# Fitting a helical minibinder to a HigA antitoxin

The target was a HigA family addiction module antitoxin from Micrococcales, possibly one domain of the full protein. The site lay mostly on its helices, where aromatic and aliphatic side chains mixed with polar and charged ones.

Target sequence: MNGFGITQNKLAVSIGVPPRRINEIVHGKRAITADTALRLGRYFGIDPQSWLNLQAHYELVLAEDRIAEKLAAITPLKVD

Starting binder, 78 residues: MSEEEKVSKKILKIFREEGKKFKKEYEKSDDPEKKKKGEAFEEAMNAAVDRFEKDGNPPKASLKLLEAFAEEYEKIIQ

A model of the two together, with the target as the first chain:
Amino acid sequence: MNGFGITQNKLAVSIGVPPRRINEIVHGKRAITADTALRLGRYFGIDPQSWLNLQAHYELVLAEDRIAEKLAAITPLKVD
Amino acid sequence: MSEEEKVSKKILKIFREEGKKFKKEYEKSDDPEKKKKGEAFEEAMNAAVDRFEKDGNPPKASLKLLEAFAEEYEKIIQ
């Protein structure tokens, strides 16, 4: 199991996905899909939306850092 | 400090904040089992984040904490 931790393999088997999928998600090579979020939610007894929210927040932080100057150049829409 | 390290520290802070939000949301429930899960979720997330802060090597990928979280959560839930 040198490419995968014991917990990753146990998690993959428990939710019925290939261990490579879990490993890729853990290493940021694969996004959590709705399918995976539902499986994780069932396994942990936790709302699947929580997994997707975590990923979305992470991705926003990364993107904001990457494009900070481009964002600053955008003039917000004026709302009367 | 490298740009990668700055991003990793932000990620750890986000995960602590998400753990707190999760607990607060579940505290609104009248179901004692849900409240217990919310407490366990936050505790497990904090323990997982603490592992990476202790090592001085914050995670470079958003969901590397999933593995650490699963280990800590299973300890708490039995």

All structures and binding changes described here were computed, and none was measured. Each mutant was made from the best binder so far, the working design, and compared with it. At first this was the starting binder, which the model could not place reliably on the target.

## The first and third helices

The first mutant, Y to F at position 73 in the third helix, scored level with the working design and was set aside. It removed a hydroxyl from the ring, but the binder's placement remained uncertain.

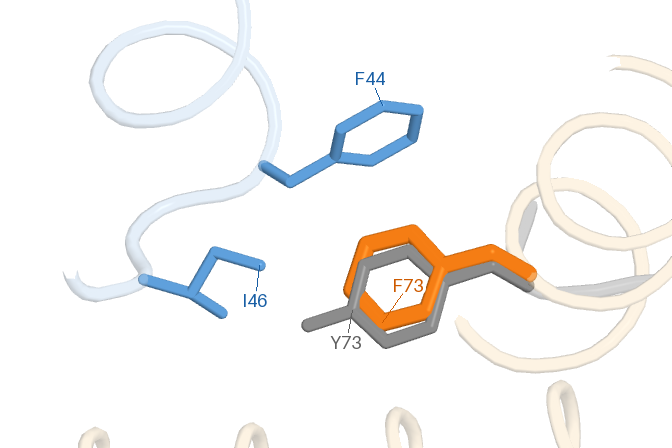
Y to F at position 73 near target F44 and I46, with the old side chain gray, the new one orange and target residues blue. Each close-up shows one of several predicted models, with close polar atoms joined by dashes; the text goes by what most predictions agree on, which may be fewer bonds.

Pairing E to Q at position 18, in the first helix, with E to Y at position 74, in the third, was predicted to be harmless. Q18 met target L54, while Y74 touched target K10 and hydrogen-bonded to target Y43. These contacts brought no net gain, and neither edit was kept.

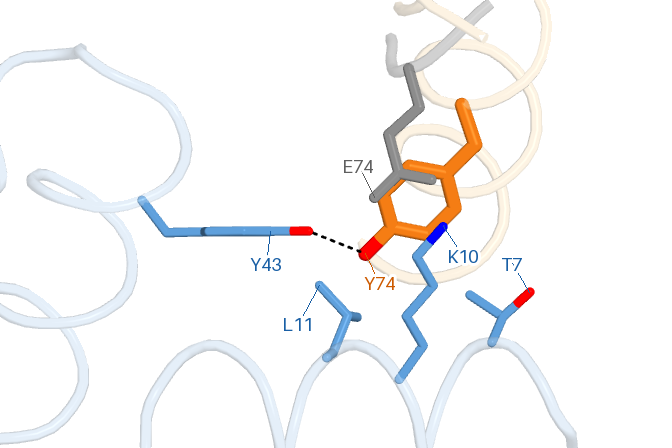
E to Y at position 74, with target T7, K10, L11 and Y43.

E to R at position 18 was disfavored by the calculation. The edit reversed a charge, but there was no reliable structure to explain the result.

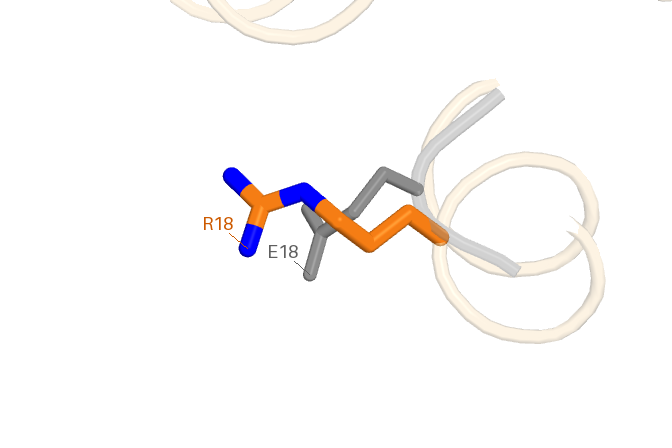
E to R at position 18, with the old binder laid onto the new pose and no target residue close enough to draw.

K to M at position 10 with L to P at position 66 was predicted to be harmful. Proline may have disturbed the third helix, although placement stayed uncertain and the first-helix edit could have contributed.

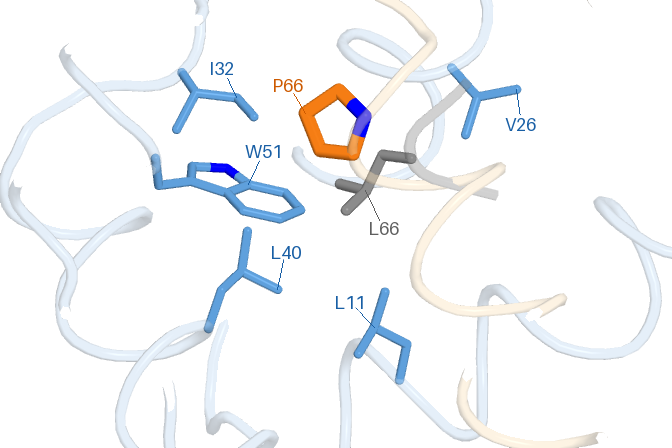
L to P at position 66, with target L11, L40 and W51.

E to V at position 67 made no appreciable difference to the calculation and was dropped. Trading this third-helix acid for a hydrophobic side chain left the binding geometry unresolved.

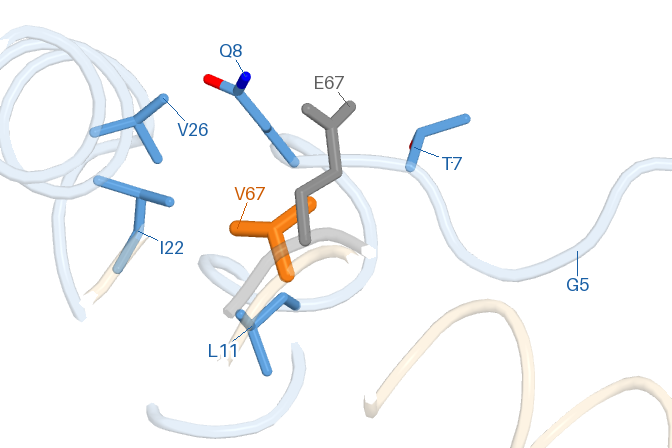
E to V at position 67, with target T7, Q8 and L11.

I to V at position 14 made the binder more likely to bind, by the model. The shorter first-helix side chain rested against target H57, though its predecessor had no dependable contacts for comparison. This mutant became the working design.

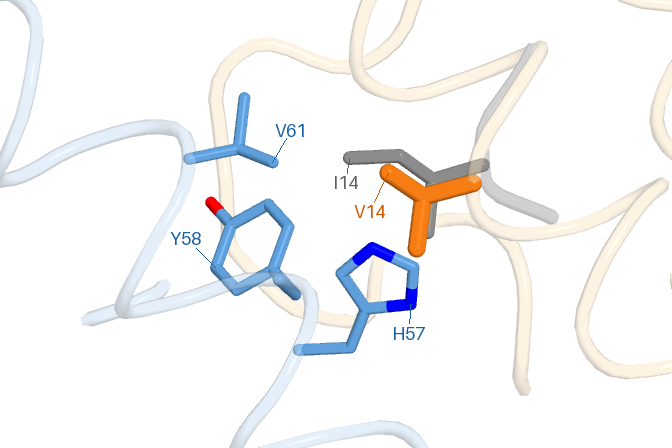
I to V at position 14, with target H57, Y58 and V61.

K to S at position 64, early in the third helix, was strongly favored by the calculation and was kept. Lysine had made a backbone-to-backbone hydrogen bond with target V26, and serine also bonded to that backbone. Binder V7 left target D65, while binder S62, L66 and A70 gained contacts with target Q55, L40 and L11, respectively. The smaller residue may have let the helix settle onto this largely hydrophobic surface.

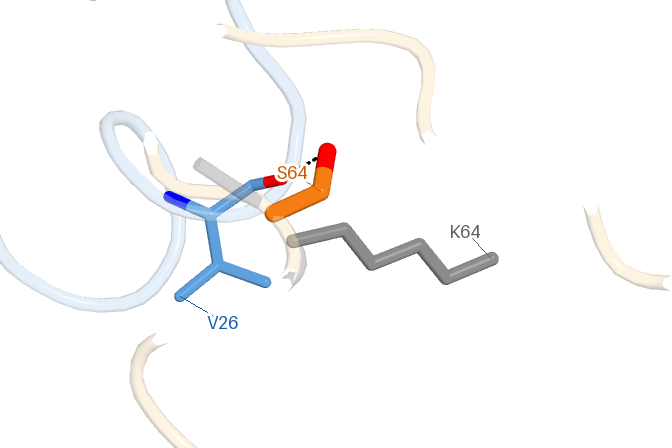
K to S at position 64, with target V26.

## The first helix beside target H57

V to Y at position 14 scored below the working design. Valine had touched target H57 and V61, whereas tyrosine kept only H57. Binder E18 traded target H57 for S50 and N53, and binder K10 lost its salt bridge to target D65, suggesting that the bulky ring shifted the helix.

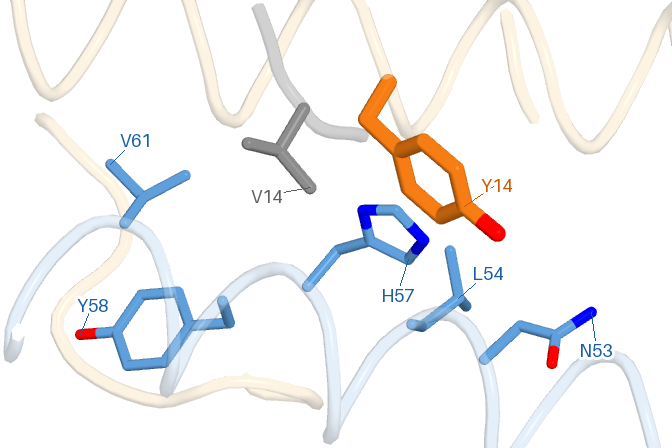
V to Y at position 14, with target H57, Y58 and V61.

E to Q at position 18, now alone, was predicted to destabilize the complex greatly. Glutamate had lain against target L54 and H57, hydrogen-bonding to the histidine, while glutamine bonded to target S50 instead. Binder K37 also lost its bond to the backbone of target G45. The acid may have helped align the helix, a role perhaps absent or masked in the earlier paired mutant.

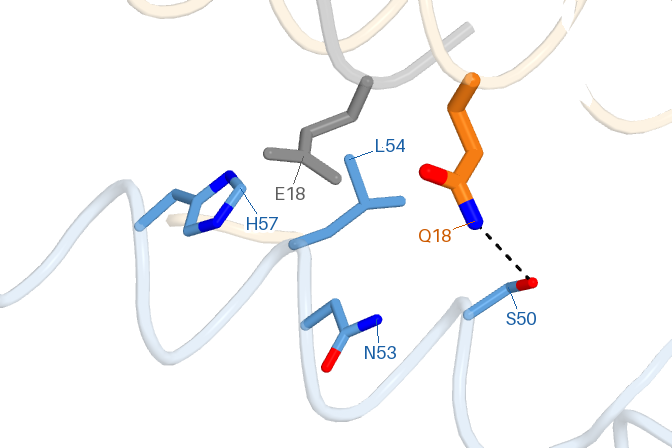
E to Q at position 18, with target S50, L54 and H57.

## The loop and neighboring helix faces

S to T at position 62 with E to K at position 71 was much less likely to bind, by the model. In the loop, threonine retained serine's contacts with target Q55 and Y58 and added L54. In the third helix, lysine still touched target T7 but lacked glutamate's hydrogen bond. Binder L66 also parted from target L40. Either edit could have been responsible.

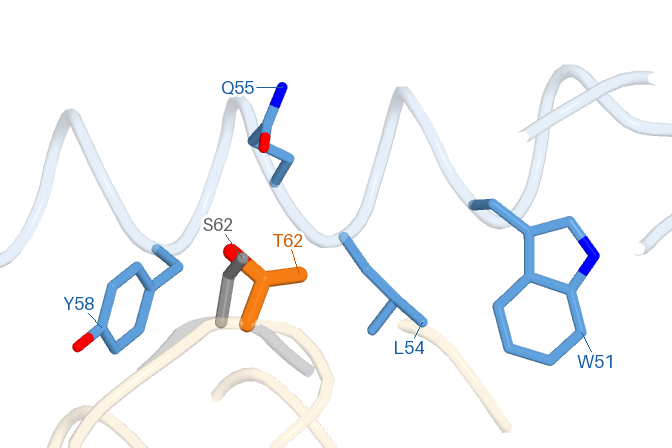
S to T at position 62, with target L54, Q55 and Y58.

The calculation strongly disfavored S to W at position 62. Tryptophan reached target I32, W51 and L54 but gave up Y58. Binder L63 lost target W51, and the backbone of binder A61 lost its bond to target Y58. The large ring apparently gained its contacts by displacing its neighbors.

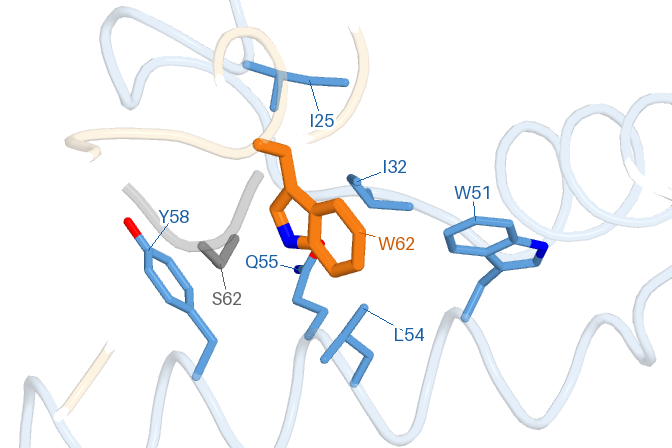
S to W at position 62, with the old binder laid onto the new pose beside target I32, W51, L54 and Q55.

V to A at position 14 with F to V at position 69 scored far below the working design. Alanine kept target H57 but lost V61. In the third helix, F69 had nestled against target F44 and W51, whereas valine made no lasting contact. Losing that aromatic packing was a plausible cause, although neither edit was tested alone.

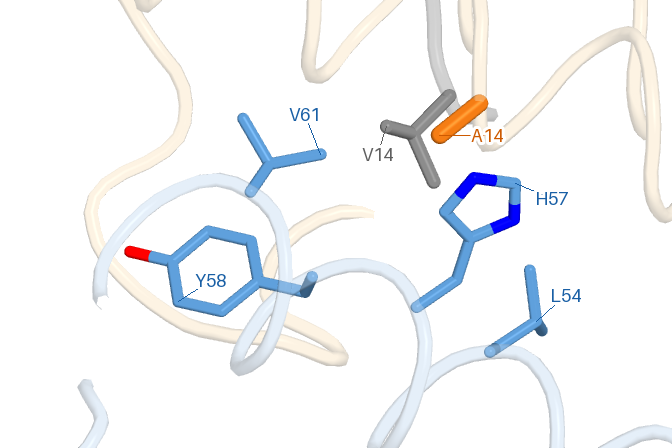
V to A at position 14, with target H57 and V61.

A to E at position 70 was predicted to be harmful. Glutamate retained alanine's contacts with target L11 and F44, reached T7, and added a salt bridge to target K10 and a hydrogen bond to target Y43. However, binder E74 lost its own bond to Y43, and binder E71 lost its packing against T7. The new acid seemed to compete for partners already in use.

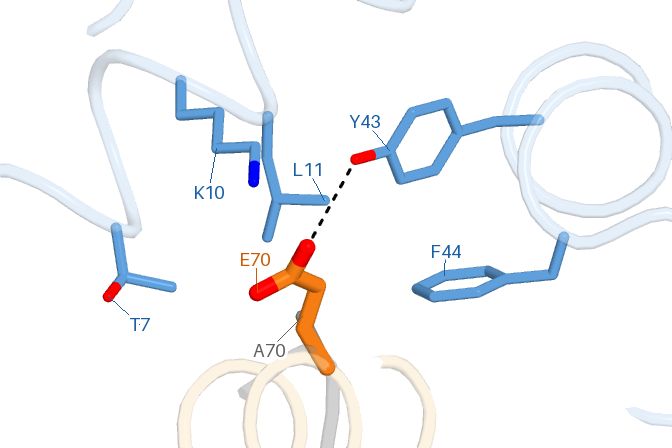
A to E at position 70, with target T7, K10, L11, Y43 and F44.

Combining A to M at position 61 with A to Y at position 70 was heavily disfavored by the calculation. The alanines had supplied a backbone bond to target Y58 and packing against target L11 and F44, respectively. With both enlarged, the binder could no longer be placed reliably, perhaps because of crowding at one or both sites.

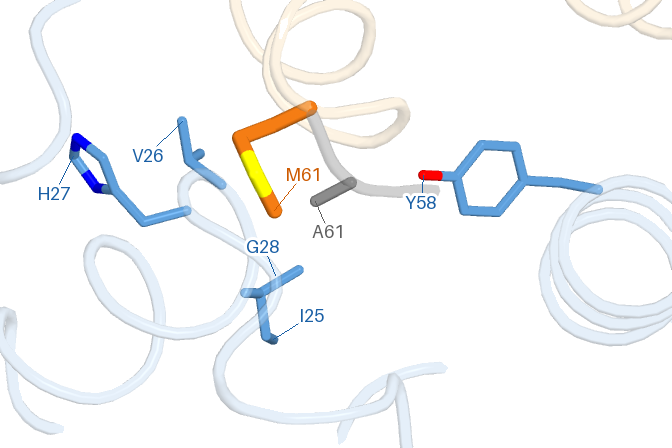
A to M at position 61, with target V26, H27, G28 and Y58.

## Around target F44, L54 and Y58

F to Y at position 15 with Y to F at position 73 was predicted to stabilize the complex, and both edits entered the working design. Position 15 stayed against target L54, and position 73 stayed against target F44 while losing a hydrogen bond to its backbone. Binder V14 gained target Y58 and binder E17 bonded to target H57, though binder A61 lost its bond to Y58. The position 73 edit had been neutral alone, but in a different background, so the credit could not be assigned.

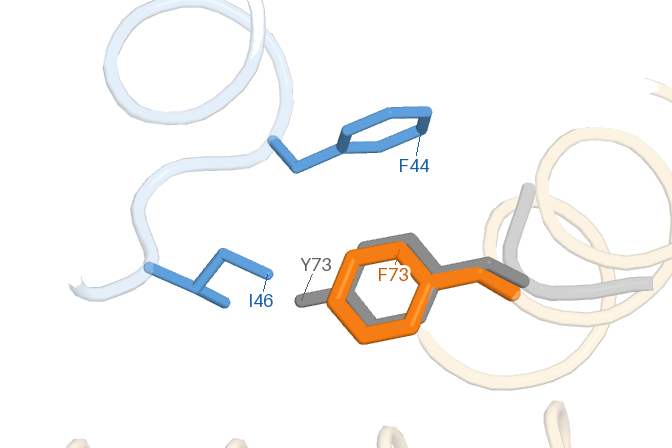
Y to F at position 73, with target F44 and I46.

V to L at position 14 with A to G at position 61 scored above the working design and was carried forward. Leucine kept target H57 but lost Y58 and V61, while position 61 only grazed the target before and after. Binder I11 gained target V61 and L62, and binder E18 bonded to target N53. These gains may have outweighed the lost links from binder K10 and E17 to target D65 and H57, but neither edit was isolated.

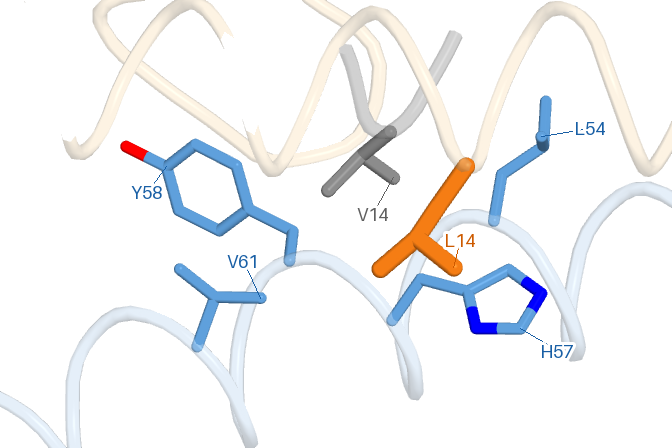
V to L at position 14, with target H57, Y58 and V61.

## The whole interface

That last mutant was the best overall, scoring far above the start with a confidently predicted interface. It differed from the starting binder in carrying L14, Y15, G61, S64 and F73.

Final sequence: MSEEEKVSKKILKLYREEGKKFKKEYEKSDDPEKKKKGEAFEEAMNAAVDRFEKDGNPPKGSLSLLEAFAEEFEKIIQ

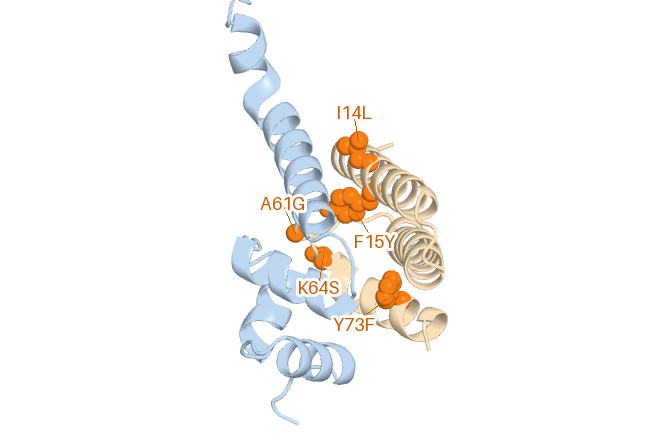
The final complex, with the target pale blue, the binder pale orange and side chains that differ from the start as orange spheres.

The predictions favored a hydrophobic center with polar edges. Binder L63, L66, F69, A70 and F73 covered the patch around target L40, F44 and W51, while binder I11, L14 and Y15 lined the target helix from L54 to L62. Acids at binder positions 18, 67, 71 and 74 supplied hydrogen bonds, with the most direct support for glutamate at 18.

The model also preferred small residues at binder positions 62, 64 and 70, namely serine, serine and alanine, and a medium aliphatic residue at 14, either valine or leucine paired with G61. It argued against bulky rings at 14 or 62, replacing the acid at 18, and adding one at 70. Paired edits cast less certain doubt on proline at 66, valine at 69 and lysine at 71. Extra contacts from one side chain were often a poor trade in the calculation when its neighbors lost theirs.